The surface covered by this nanobody, on a nuclear transport factor 2 family protein from Priestia megaterium, comprised the N-terminal loop, the helix that follows it and a neighboring strand. All structures and binding effects described here came from computational prediction, and none was measured in the laboratory.

Target sequence: MNYLPLSIGGFFQFANDNNYKNFMGVFTKDAYVFDEKKKIKGIEAIEKWSENAIFNPNVKFKIKNYTEQGDRITVTVEVDGDFDKTDLPSPLLIDHRFKLRSGKIEELICSETKHITS

Starting nanobody sequence: QVQLVESGGGLVQAGGSLRLSCAASGATFSLYNMTWFRQAPGKEREFVAAVGLRRPETTYLPSVKGRFTISRDNAKNTVYLQMSSLKPEDTAVYYCGGFSFDLDSGGDIKTYWGQGTQVTVSS

Predicted structure:
Amino acid sequence: MNYLPLSIGGFFQFANDNNYKNFMGVFTKDAYVFDEKKKIKGIEAIEKWSENAIFNPNVKFKIKNYTEQGDRITVTVEVDGDFDKTDLPSPLLIDHRFKLRSGKIEELICSETKHITS
Amino acid sequence: QVQLVESGGGLVQAGGSLRLSCAASGATFSLYNMTWFRQAPGKEREFVAAVGLRRPETTYLPSVKGRFTISRDNAKNTVYLQMSSLKPEDTAVYYCGGFSFDLDSGGDIKTYWGQGTQVTVSS
């Protein structure tokens, strides 16, 4: 059964729909995002981050998998958009690891999905 | 194809109550997180309440918490918004929305919206 918590589903739904305002509603006021080794804290900084990382490059997500461990949910998504894909995997897979507080996103950590070699 | 149809809106005095319904058709209702939004004239669309597939998960706009209750009846493919202690600032078109994705179809994310039902609260 395909199911995500409401705020996490909203993150990807509103991003794909270019719904800038409701996208920001999925975060707590004191949320932070950790992306590309940068810590982005608070609603104003996250809004600027989302413009640069998601909306301006017209990023679209496809949900490939999700797992839950403790109080965190990791969603693996295929990411496409208007960015330079030279030297990137095809498809590009990014783990989005979420922690929620009262149903909203308190923490998001983005990392490239690691492949297991055997 | 999923369709969402809202009903139950109308004109009500301040302090009154209304119950909105959102009937889903197209046979995949159990896969959708369901949401109510509202839009007043000249204002942006505003999140009101959401209910997840698993029963305990609900969220509310802070200004309606305690006055509005969202629920879903999966057997009837219907989501409800019970509104009480209504205020003039609750006046808006209320929209039902649904969200789904399908891991077996490449993980595509799909969003569905109804056409809305008008709620008018007179002072």

Residues were numbered sequentially along each chain, without an antibody numbering scheme. Every change was made in the binder, and each candidate was built from and compared with the template, meaning the best design up to that point. Initially, CDR1 and CDR2 lay against the target's loop and the start of its helix, while CDR3 reached across the loop, helix and strand.

The candidate p.Leu31Tyr/p.Leu103Gln was expected to be a much weaker binder. In the template, CDR1 Leu31 had no consistent contact, whereas CDR3 Leu103 rested against target Asn2, Ile63 and Lys64. The candidate could not be placed reliably. A polar amide may have suited the Ile63 surface poorly, although the two changes were not separated.

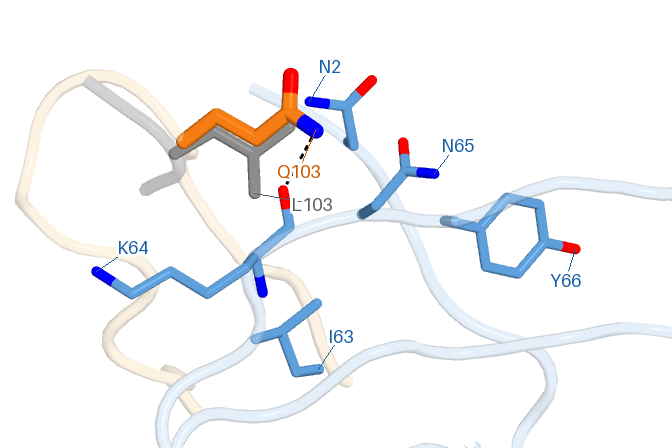
Close-up of p.Leu103Gln near target Asn2, Ile63 and Lys64, with the old side chain gray, the new one orange and target residues blue. Throughout, dashed lines are the polar contacts of just the one model drawn; the discussion ignores those that don't recur across predictions.

For p.Glu57Leu/p.Gly106Tyr, predicted binding was far weaker, and the binding mode was uncertain. CDR2 Glu57 had hydrogen-bonded to target Tyr3 and the Leu6 backbone, which a leucine side chain cannot do. CDR3 Gly106 had bonded through its backbone to target Lys64, where a bulky ring may have distorted the loop. Either change could have been responsible.

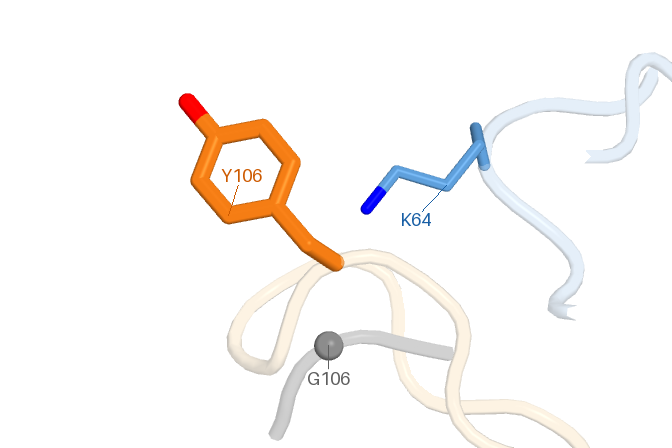
The p.Gly106Tyr site beside target Lys64.

The change p.Phe101Asn was predicted to be strongly deleterious. CDR3 Phe101 had lain against target Asn2, Leu4, Ile63 and Tyr66, with a backbone hydrogen bond to Asn2. No dependable complex emerged with asparagine, probably because a small polar group could not cover this largely hydrophobic patch between loop and strand.

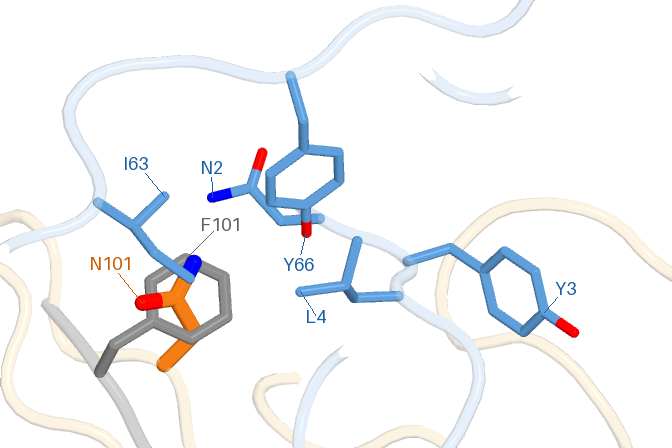
The p.Phe101Asn site with target Asn2, Leu4, Ile63 and Tyr66.

The pair p.Pro56Asp/p.Phe101Leu was computed to be unfavorable, again without a reliable placement. CDR2 Pro56 had made no regular contact. Leucine retained the hydrophobicity of Phe101 but lacked its broad ring, which might explain a setback milder than with asparagine, although the loss of proline confounded the comparison.

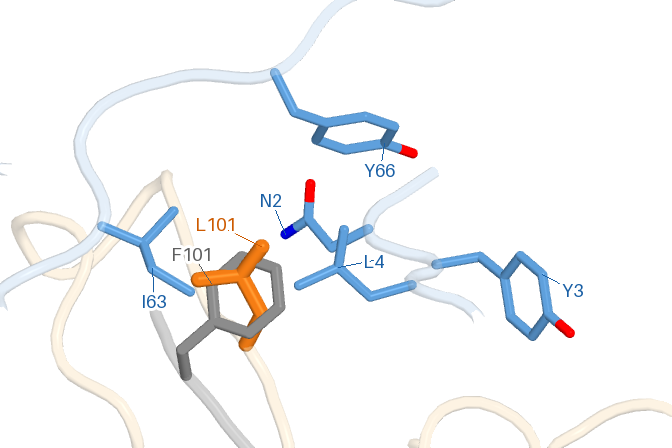
View of p.Phe101Leu among target Leu4, Ile63 and Tyr66.

With p.Tyr32Gln, predicted binding was much stronger. CDR1 Tyr32 had not engaged the target consistently, whereas Gln32 lay against target Tyr3 and hydrogen-bonded to the Leu4 backbone. A slender, flexible amide appeared well suited to reaching the exposed main chain of this loop. This candidate became the template.

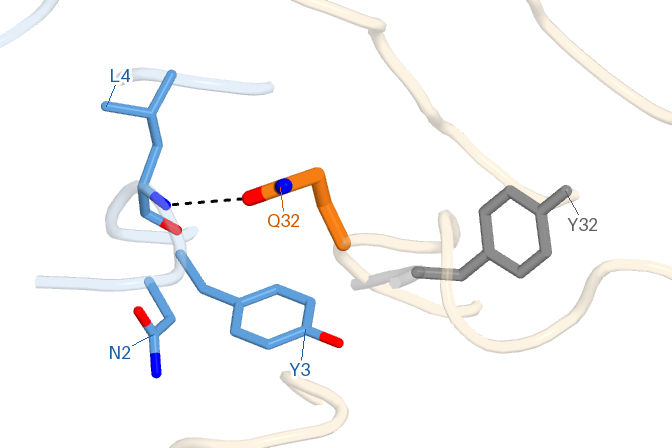
Close-up of p.Tyr32Gln beside target Asn2, Tyr3 and Leu4.

The combination p.Leu31Pro/p.Phe99Tyr was computed to be highly unfavorable. Binder position 31 remained out of contact. In CDR3, Phe99 had covered target Gly9 and Gln13, whereas Tyr99 met Leu6 and Gly9. Binder Gln32 also lost its hydrogen bond, and binder Glu57 left target Pro5. Proline may have reshaped CDR1, or the added hydroxyl may have shifted the fit against the helix.

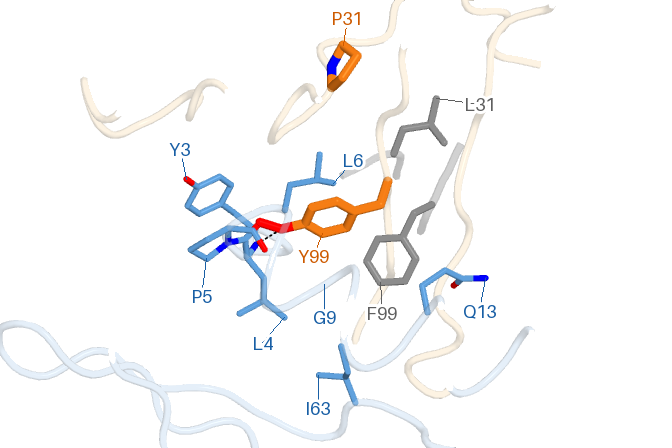
The p.Leu31Pro/p.Phe99Tyr sites with target Tyr3, Leu6, Gly9 and Gln13.

The candidate p.Phe101Lys was expected to be a far weaker binder. Phe101 had covered target Leu4, Ile63 and Tyr66 in the template, and the lysine variant found no credible position. Like asparagine, a charged side chain was presumably a poor match for this nonpolar patch.

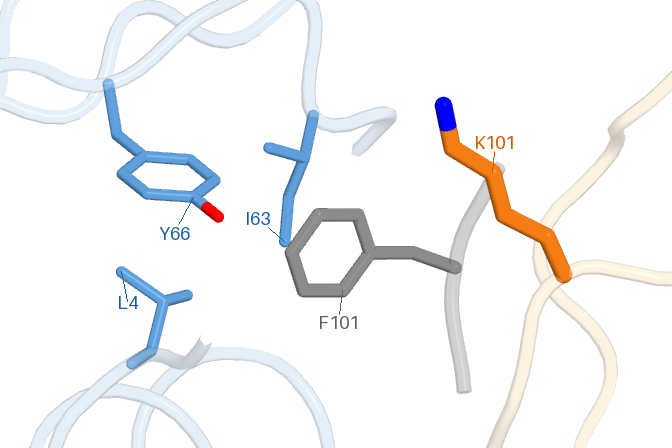
View of p.Phe101Lys, superimposed on the template's pose, near target Leu4, Ile63 and Tyr66.

The change p.Gln32Leu was predicted to be deleterious. Leucine kept neither the contact with target Tyr3 nor the bond to the Leu4 backbone. Elsewhere, binder Thr59 left target Leu6, and binder Thr111 lost its bond to target Asp17. Together with the original tyrosine, this suggested that position 32 benefited from a suitably placed polar group more than from hydrophobic bulk.

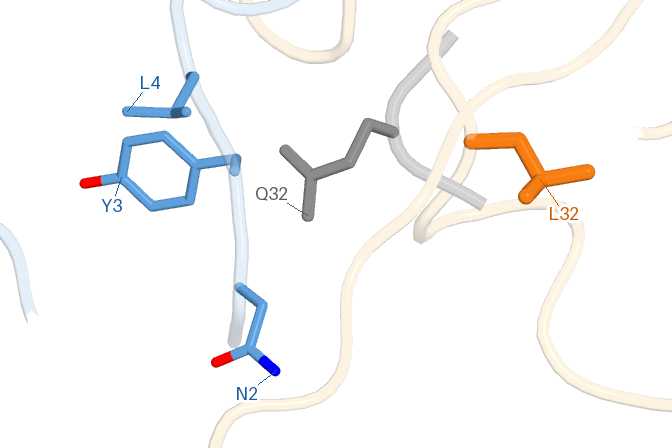
The p.Gln32Leu site facing target Tyr3 and Leu4.

Predicted binding was much weaker for p.Phe101Gly/p.Ile109Val, which yielded no trustworthy complex. Glycine removed the Phe101 ring altogether, and valine shortened CDR3 Ile109, which had nestled against target Phe12, Phe61 and Ile63. Both changes reduced hydrophobic coverage around target Ile63, but their shares of the loss were unresolved.

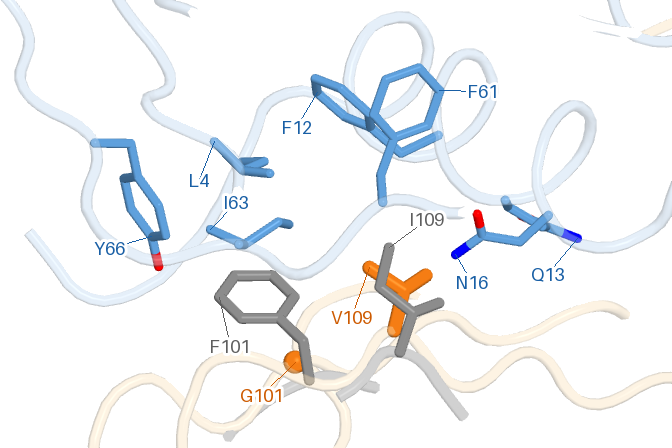
Close-up of p.Phe101Gly/p.Ile109Val with target Leu4, Phe12, Phe61, Ile63 and Tyr66.

On its own, p.Leu103Gly was computed to be strongly unfavorable. Leu103 had leaned on target Ile63 and Lys64, and glycine made no lasting contact. The leucine probably supplied useful nonpolar packing on the strand, and glycine may also have loosened CDR3.

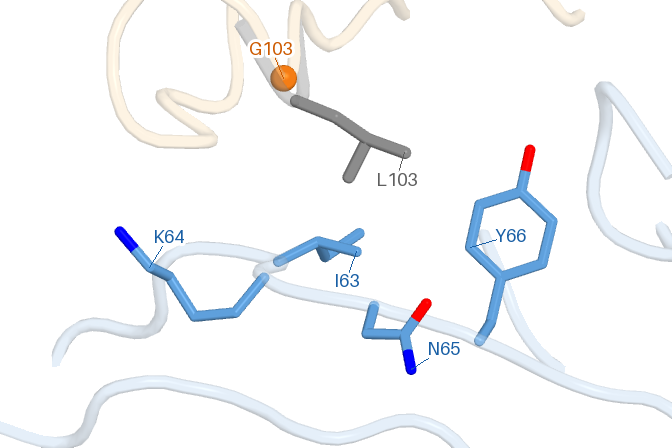
The p.Leu103Gly site over target Ile63, Lys64, Asn65 and Tyr66.

The pair p.Arg55Lys/p.Ile109Leu was predicted to be severely deleterious, leaving the binder's position uncertain. CDR2 Arg55 had lain against target Tyr3, and Ile109 against Phe12, Phe61 and Ile63. Although both changes were conservative, lysine lacks the flat guanidinium group and leucine branches differently, so shape may have mattered at either site.

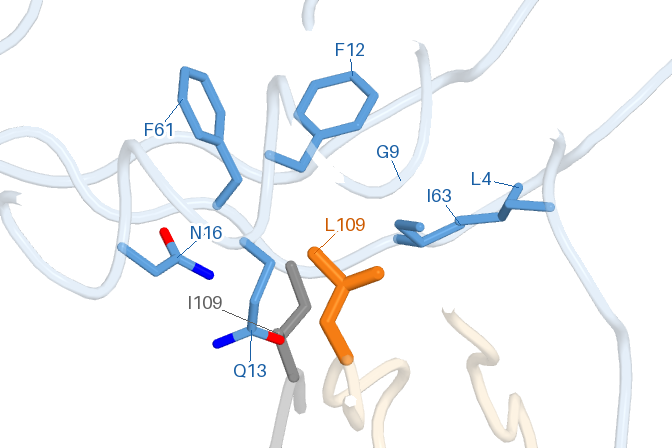
View of p.Ile109Leu near target Phe12, Phe61 and Ile63.

For p.Asn33Trp/p.Gly106Tyr, predicted binding was far weaker, with no well-defined complex. CDR1 Asn33 had touched target Leu6, and Gly106 had formed the backbone bond to target Lys64. Either large ring could have caused crowding. Tyr106 had now appeared in two poorly ranked candidates, but never alone.

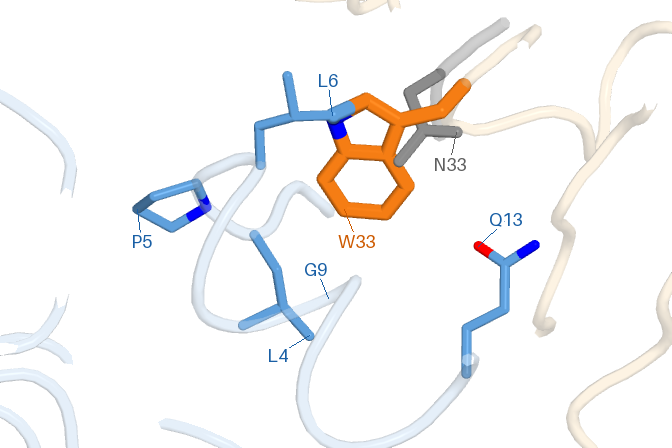
The p.Asn33Trp site with target Leu6, Gly9 and Gln13.

The candidate p.Asn33Tyr/p.Gly52Ser was expected to be a stronger binder. Whereas Asn33 had reached only target Leu6, Tyr33 lay along Leu6, Gly9 and Gln13 and hydrogen-bonded to Gln13 and the backbones of Gly9 and Gly10. These target glycines plausibly left room for a ring to approach the helix main chain. In CDR2, Ser52 settled against target Leu6, which Gly52 had only grazed, and Arg54 gained a bond to the target Asn2 backbone. Neither change was isolated, and both joined Gln32 in the template.

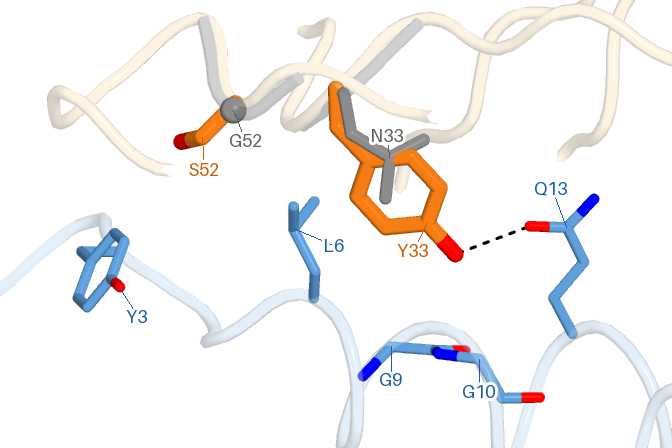
Close-up of p.Asn33Tyr/p.Gly52Ser with target Leu6, Gly9, Gly10 and Gln13.

The combination p.Arg54Leu/p.Gly106Arg was computed to be very unfavorable. Leu54 touched target Met1 and Tyr3 but lacked the arginine's bond to the Asn2 backbone. Arg106 kept the backbone bond to target Lys64 while bringing a positive charge near target Lys62, and binder Ser52 lost contact with target Leu6. Charge repulsion and the missing bond were both plausible causes.

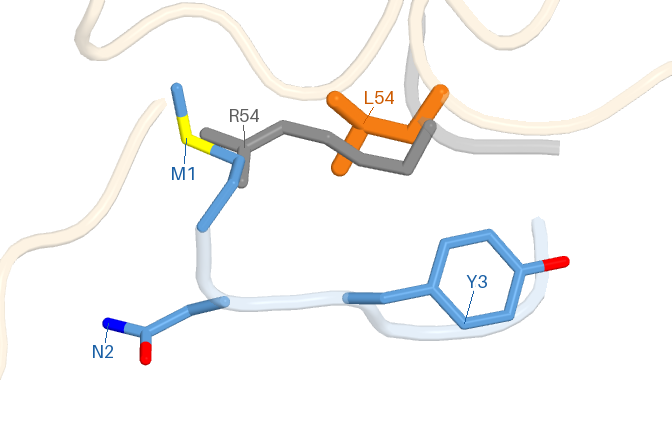
The p.Arg54Leu site beside target Met1, Asn2 and Tyr3.

With p.Tyr33His/p.Gly107Tyr, predicted binding was weaker. His33 retained contact with target Leu6 and Gly9 and the bond to Gln13, but not the bonds to the helix backbone. In CDR3, Tyr107 lost the main-chain pairing of Gly107 with target Ile63, and the Gly106 bond to target Lys64 also disappeared. New contacts of binder Leu103, Asp108 and Thr111 with target Asn65, Lys62 and Asp17, respectively, apparently did not compensate.

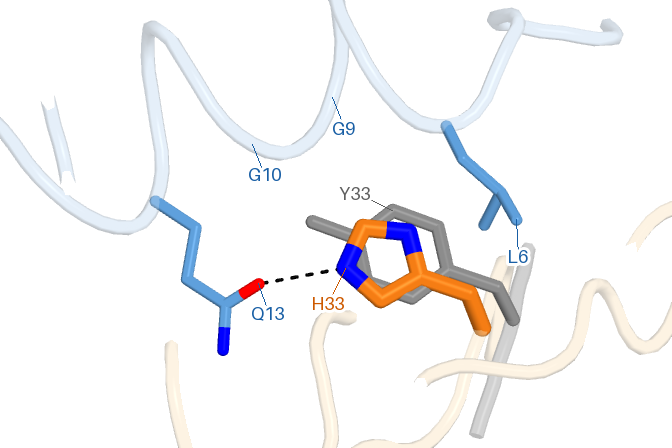
View of p.Tyr33His against target Leu6, Gly9, Gly10 and Gln13.

The pair p.Tyr33Ile/p.Glu57Asp was predicted to be markedly deleterious. Ile33 touched only target Leu6 and made no hydrogen bonds. The shorter Asp57 still bonded to target Tyr3 and touched Leu6, but reached neither Pro5 nor the Leu6 backbone. Binder Ala50 also left target Leu6, while binder Asp108 and Thr111 gained packing on target Lys62 and Asp17. Lost polar reach at either changed position could have explained the result.

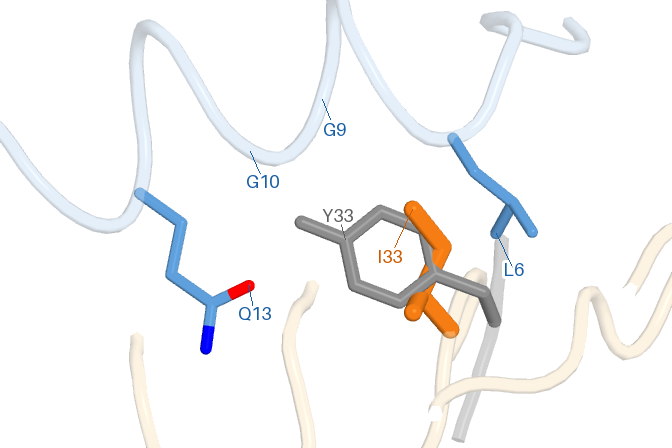
The p.Tyr33Ile site with target Leu6, Gly9, Gly10 and Gln13.

The best design overall carried p.Tyr32Gln/p.Asn33Tyr/p.Gly52Ser. It was expected to be a much stronger binder than the starting nanobody, and its interface was modelled with confidence.

Final nanobody sequence: QVQLVESGGGLVQAGGSLRLSCAASGATFSLQYMTWFRQAPGKEREFVAAVSLRRPETTYLPSVKGRFTISRDNAKNTVYLQMSSLKPEDTAVYYCGGFSFDLDSGGDIKTYWGQGTQVTVSS

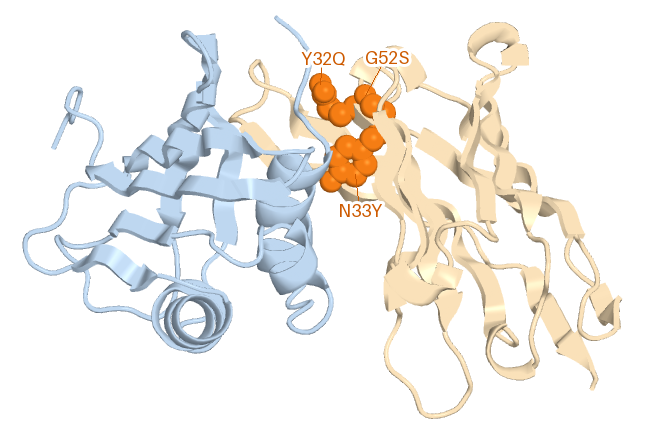
The whole final complex, with the target pale blue, the binder pale orange and side chains differing from the start shown as orange spheres.

Overall, the predictions favored polar side chains that reached the target's exposed backbone: binder Gln32 at target Leu4, Arg54 at Asn2, Glu57 at Leu6, and Tyr33 at Gly9 and Gly10. Binder Tyr33 and Phe99 laid rings against the helix, with the small Ala50 and Ser52 beside target Leu6. Around target Ile63, the predictions favored hydrophobic coverage by binder Phe101, Leu103 and Ile109. Binder Gly106 and Gly107 allowed backbone bonding to the strand, and Asp108 formed a salt bridge with target Lys62.

Single changes gave the clearest guidance on what to avoid: polar or charged residues at binder position 101, removal of the side chain at 103, and leucine or tyrosine in place of Gln32. Paired changes argued less directly against bulk at 106 or 107, positive charge near target Lys62, shorter or nonpolar residues at 33, 54 and 57, and even conservative replacement of Ile109.